The target was a thioredoxin from Halobacteriales: MTTAEELDRPVPLDSQTELDDFLANHDRVLVEFYTDGCGICQSMEPVLSGVARSADVAVATMNPRDDPPLVEEYDVRSVPKLLYFEDGDLVDTREDGFVPADDLLELIGE

The starting binder was a nanobody (VHH) of 114 residues: QVQLVESGGGLVQAGGSLRLSCAASGSIISRSDMGWYRQAPGKQRELVAAIASSGRIYYADSVKGRFTLSRDNAKNTVYLQMNSLKPEDTAVYYCNVNGLDTYWGQGTQVTVSS

The site took in the target's loops at T35 to C38, V76 to P80 and E95 to P100, along with helical residues such as G39, I40, S43, R65, V71 and D103. Numbering ran sequentially along each chain, without an antibody scheme. All structures, and all verdicts on whether binding rose, fell or held, came from computation rather than measurement. Each mutant was built on the best design so far, called the template, and compared with it. The starting nanobody could not be placed on the target with confidence.

The first mutant changed G to L at position 99, in CDR3, and ranked worse. Neither design had a reliable pose, so contacts could not explain the result.

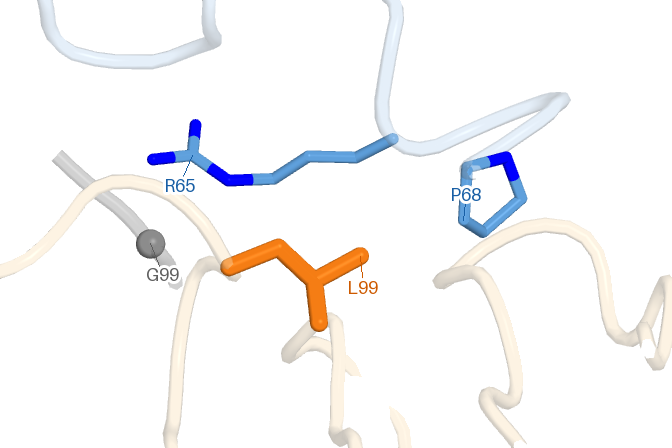
G to L at position 99 near target R65 and P68, with the old binder laid onto the new pose, the old side chain gray, the new one orange and target residues blue. Here and below, any dashes link polar atoms that lie close in one sampled model; a bond that most other predictions lack is treated as absent in the text.

Changing R to D at position 31, in CDR1, left the ranking essentially unchanged. The charge was reversed, but the binding mode remained uncertain, and the starting design stayed the template.

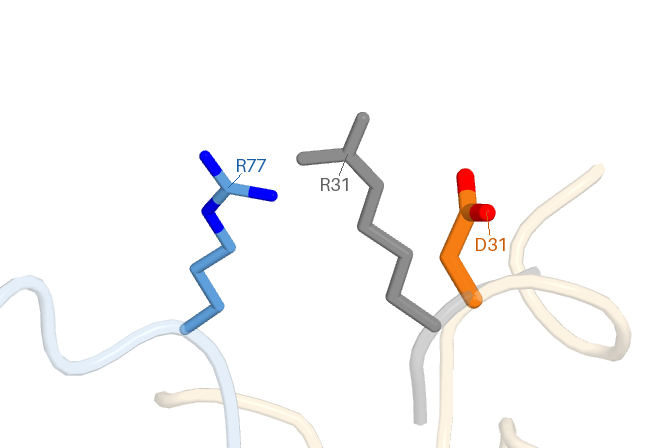
R to D at position 31, with target R77.

Y to F at position 58, in CDR2, together with N to R at position 96, in CDR3, underperformed in silico. One mutation removed a hydroxyl and the other added a long, positive side chain. With no dependable pose, neither could be singled out.

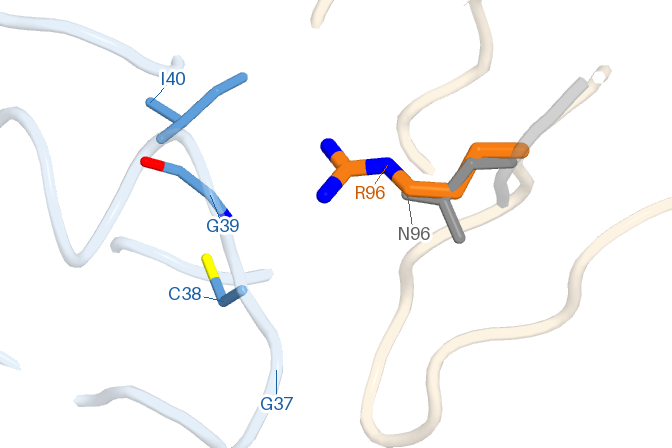
N to R at position 96 near target G37 to I40, with the old binder laid onto the new pose.

A to G at position 52, in CDR2, ranked better and became the template. A credible pose now emerged, with G52 just grazing the target's E95, D96 and G97. Removing the methyl group may have let CDR2 settle against this loop, or allowed a backbone shape that alanine disfavors.

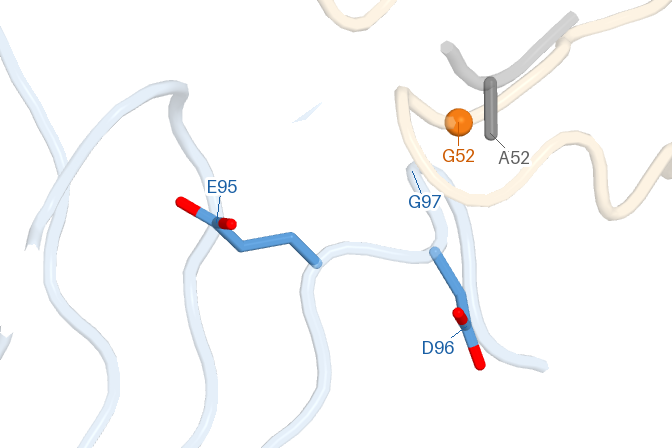
A to G at position 52, with target E95, D96 and G97.

L to I at position 100 and T to R at position 102, both in CDR3, had a strongly negative predicted effect. In the template, L100 packed against the target's V71 and V76 while its backbone hydrogen bonded to T35 and R65, and T102 rested on the target's G37 and C38. The mutant had no trustworthy pose. Isoleucine's branching near the backbone or arginine's bulk and charge could have been responsible.

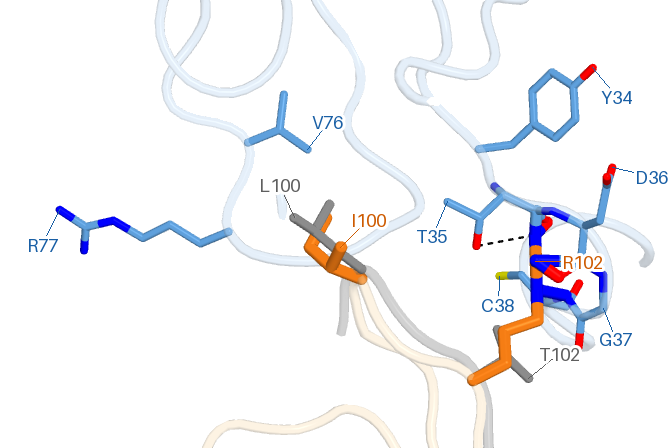
L to I at position 100 and T to R at position 102, with target Y34 to C38, V76 and R77.

With N to G at position 98, in CDR3, the nanobody was expected to be a weaker binder. N98 had lain against the target's C38 and V79, and without it the pose became uncertain. Glycine probably left a gap and made the loop more flexible.

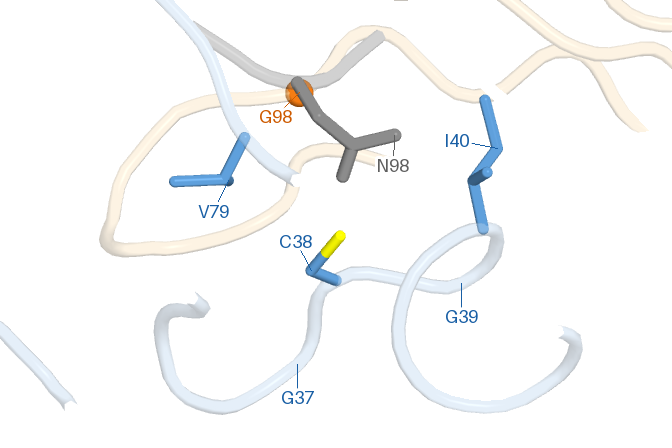
N to G at position 98 near target G37 to I40 and V79, with the mutant laid onto the earlier pose.

D to N at position 33, in CDR1, outperformed the template in silico by a wide margin and replaced it. Like the aspartate, N33 hydrogen bonded to the target's S78 and packed on V79 and G97, but it also bonded to the backbone of V79 and P80. Asparagine can donate hydrogen bonds to backbone carbonyls, which a charged aspartate cannot. Shedding a negative charge near the target's acidic E95 and D96 may also have helped.

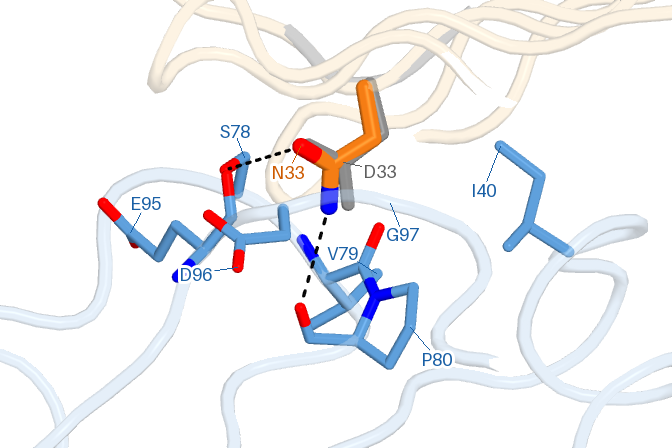
D to N at position 33, with target I40, S78 to P80 and E95 to G97.

G to L at position 99, tried again on this template, ranked far worse. G99 had made a backbone-to-backbone hydrogen bond with the target's V79, whereas L99 only brushed T35 and R77 to V79. The binder's N98 took over the bond to V79, but its S53, S54 and N96 lost hydrogen bonds. The interface seemed to have shifted around a side chain for which there was little room.

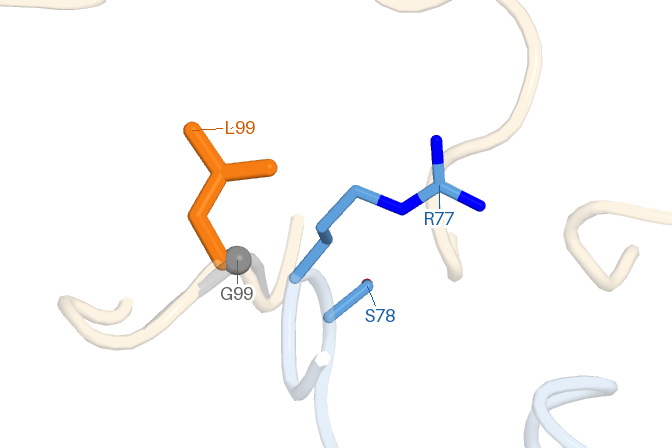
G to L at position 99, with target R77 and S78.

The predicted effect of L to A at position 100 was strongly negative. The alanine's backbone still bonded to the target's R65 and now also to R77, but the bond to T35 and the packing on V71 and V76 were gone. The binder's N33 and S53 lost contacts too. A methyl group was probably too short to anchor the loop on this hydrophobic patch.

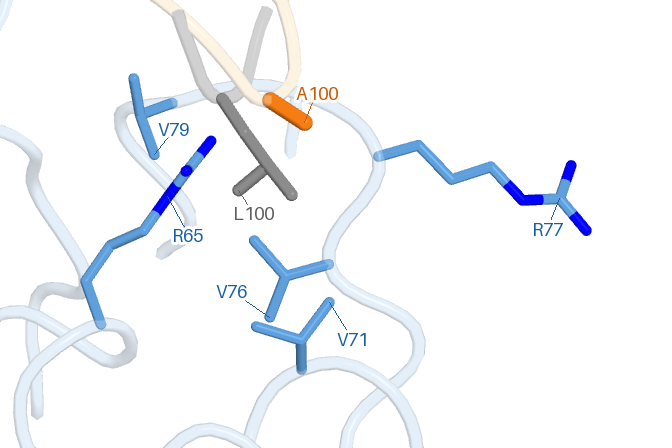
L to A at position 100, with target R65, V71, V76, R77 and V79.

L to D at position 100 also ranked far worse. No reliable pose remained. A short, charged side chain would be a poor replacement for leucine against the target's valines, since burying a carboxylate means stripping away its water.

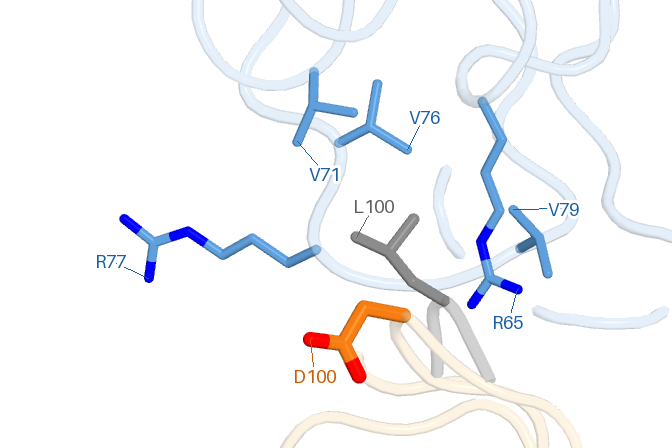
L to D at position 100, with target R65, V71, V76, R77 and V79.

L to E at position 100 underperformed in silico. E100 made backbone hydrogen bonds to the target's R65 and R77 and packed on R77 in place of the valines, while the binder's N33 and G99 lost their bonds to S78 and V79, respectively. Glutamate's extra length may explain why the loss was milder than with aspartate or alanine.

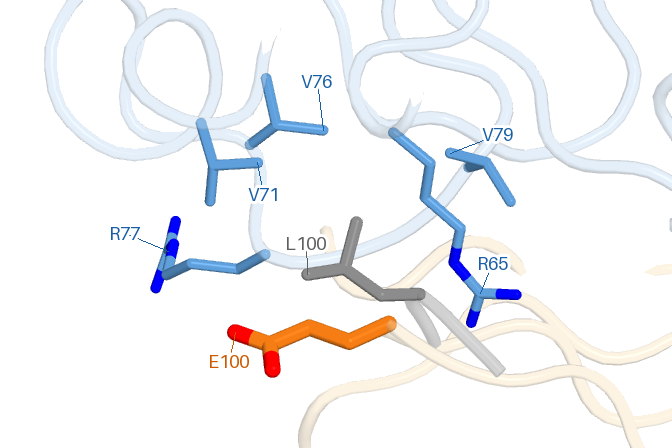
L to E at position 100, with target R65, V71, V76, R77 and V79.

A mutant combining S to A at position 32 with M to V at position 34, both in CDR1, was expected to be a stronger binder and became the template. Before and after, position 32 made only glancing contact with the target's S78, as did position 34 with I40. The binder's N96 gained a hydrogen bond to the backbone of I40, and its N98 lost one to G39. These contacts did not clearly explain the gain, and neither mutation could be credited alone. The pair may have adjusted how N33, between them, was presented.

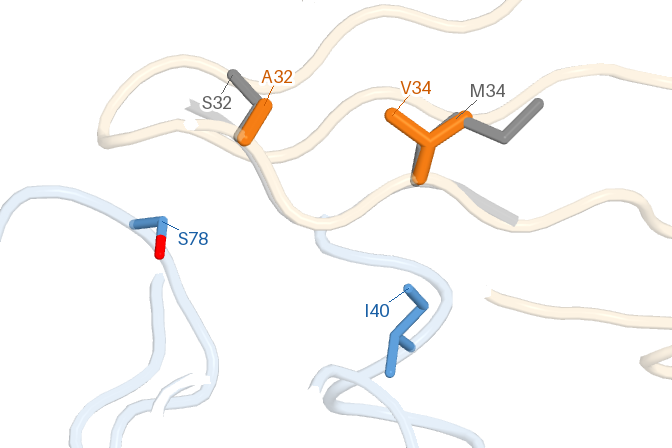
S to A at position 32 and M to V at position 34, with target I40 and S78.

T to G at position 102 ranked about level with the template, which was kept. Threonine's packing on the target's G37 and C38 gave way to faint contact with T35 to C38. The binder's N96 gained a bond to the backbone of G37, and L100 traded its bond to R65 for packing. The threonine side chain appeared dispensable.

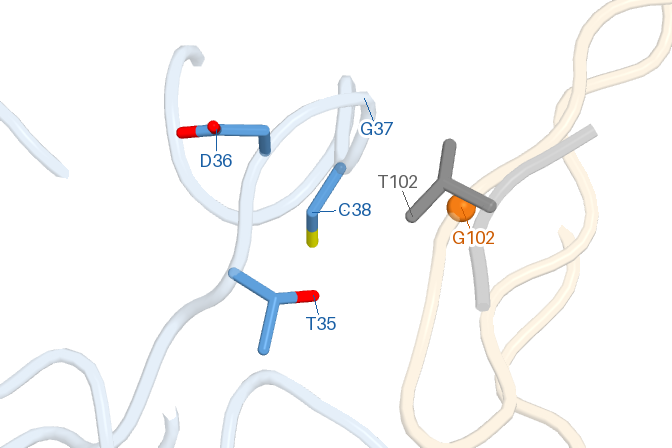
T to G at position 102, with target T35 to C38.

For L to M at position 100, the predicted effect was neutral, and leucine stayed. M100 kept the backbone bond to the target's R65 and packed on V76 and R77, though it no longer engaged T35 or V71. Another long, nonpolar side chain could apparently do much the same job.

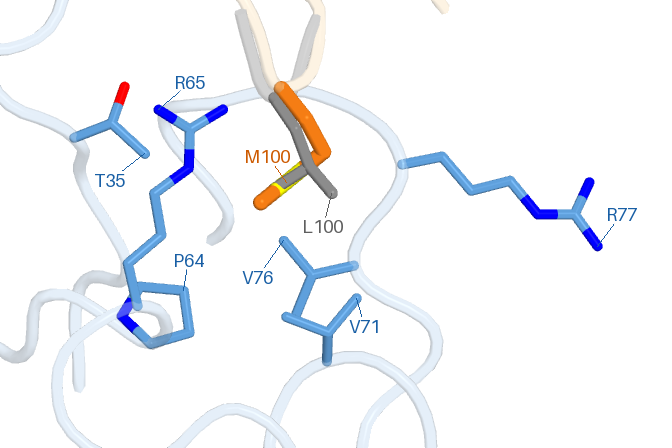
L to M at position 100, with target T35, P64, R65, V71, V76 and R77.

T to P at position 102 made no appreciable difference in silico and was not adopted. Proline packed on the target's G37 but not C38, and the binder's L100 lost its bond to R65. That both flexible glycine and rigid proline were tolerated suggested a permissive position.

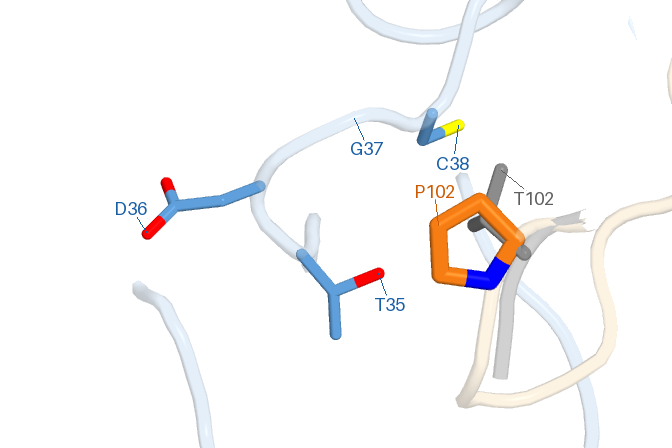
T to P at position 102, with target T35 to C38.

S to D at position 54, in CDR2, was expected to give a much weaker binder. S54 had hydrogen bonded to the target's D96 and to the backbone of E95. D54 lost those bonds and set its negative charge beside that of D96. Repulsion probably displaced CDR2, since the binder's S53 also lost its bond to S78, and R56 its salt bridge to the target's D103.

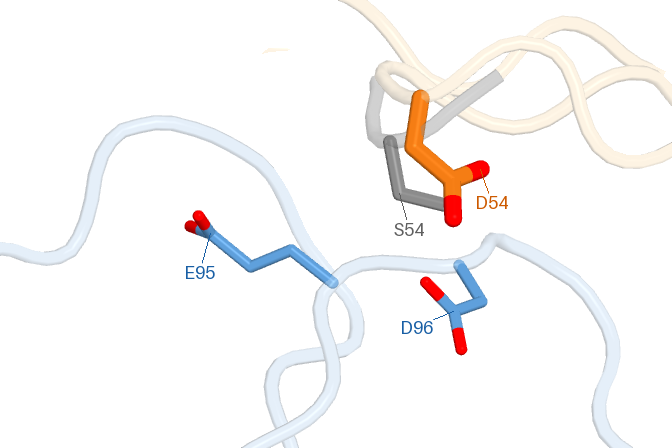
S to D at position 54, with target E95 and D96.

G to H at position 52 ranked far worse. Where glycine had scarcely met the target, histidine packed on E95 to G97 and hydrogen bonded to the backbone of E95 and D96. However, the binder's N33 lost contacts with V79 and P80, and S53 with S78. New local contacts seemed to come at the neighbors' expense, consistent with glycine's earlier advantage over alanine.

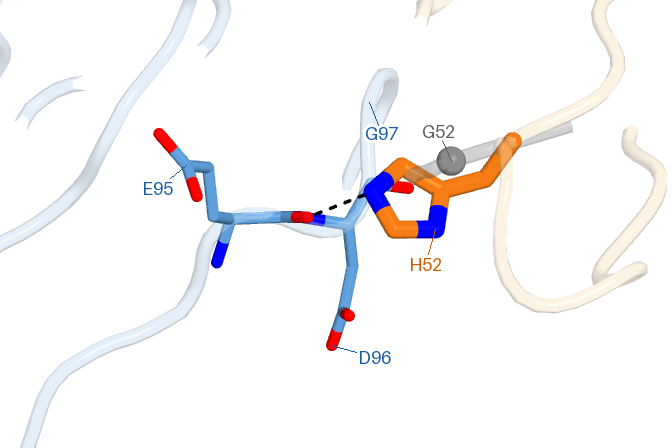
G to H at position 52, with target E95, D96 and G97.

N to G at position 98, paired with D to E at position 101 in CDR3, underperformed badly in silico. E101 preserved the aspartate's salt bridge to the target's R65. G98 exchanged packing on C38 and V79 for a backbone bond to V79, and the binder's N33 and N96 lost contacts. Glycine here had already ranked worse on an earlier template, making it a likely contributor, but the glutamate was never tested alone.

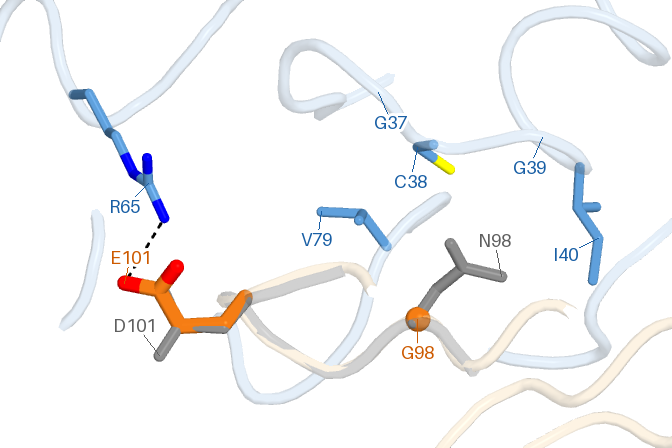
N to G at position 98 and D to E at position 101, with target G37 to I40, R65 and V79.

N to I at position 33, combined with a reversion of V to M at position 34, had a large negative predicted effect. I33 packed broadly on the target's S78, V79 and E95 to G97 and bonded to S78 through its backbone, but the bonds to V79 and P80 vanished. M34 made no consistent contact, and the binder's framework Y37 lost its hold on the target's G39 and S43. Losing the amide was a plausible cause, although the two mutations were not separated.

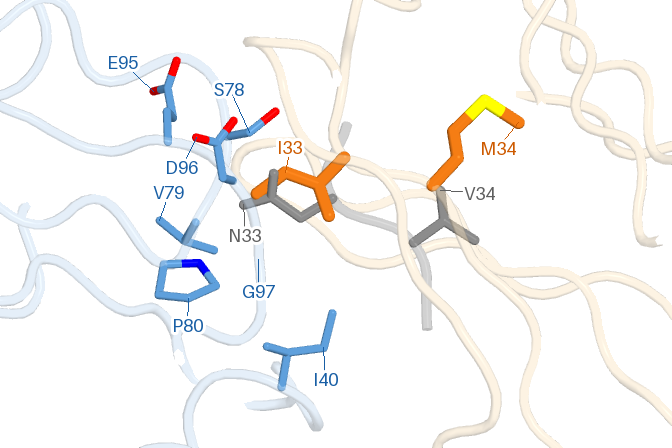
N to I at position 33 and V to M at position 34, with target I40, S78 to P80 and E95 to G97.

The best design carried S to A at position 32, D to N at position 33, M to V at position 34 and A to G at position 52. It ranked far better than the start and had a confidently modelled interface: QVQLVESGGGLVQAGGSLRLSCAASGSIISRANVGWYRQAPGKQRELVAAIGSSGRIYYADSVKGRFTLSRDNAKNTVYLQMNSLKPEDTAVYYCNVNGLDTYWGQGTQVTVSS

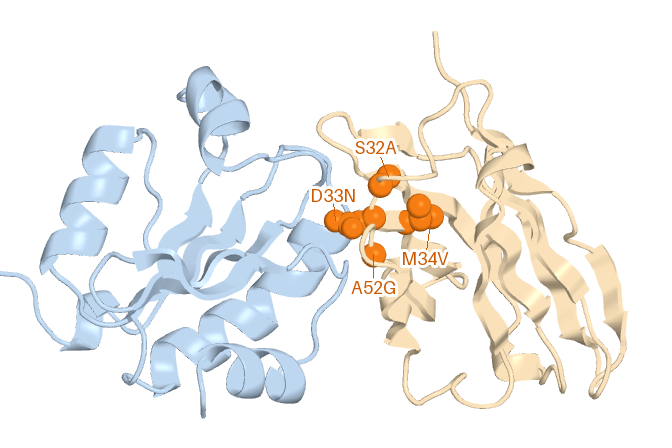
The whole final complex, with the target pale blue, the binder pale orange and the side chains that differed from the start as orange spheres.

Against this target, the predictions favored a binder that fitted closely against exposed loop backbone. They favored a neutral amide at position 33 to bond with the target's S78 to P80, glycine at positions 52 and 99 where space seemed tight, and serine over aspartate at position 54 beside the target's D96. Position 100 did best with a long, nonpolar side chain, leucine or methionine, near the target's V76, and position 98 with asparagine packed on C38 and V79. Alanine at 32 and valine at 34 were favored as a pair, while position 102 accepted threonine, glycine or proline.

The modelled interface also drew on the binder's R56 and D101 for salt bridges to the target's D103 and R65, on L47 and Y58 for packing against F98, on S53 for bonds to S78 and E95, and on Y37, N96 and W104 for bonds to the backbone between G37 and I40, though none of these was varied alone. The predictions argued against bulk at positions 52 and 99, negative charge at 33 and 54, glycine at 98, and short or acidic side chains at 100.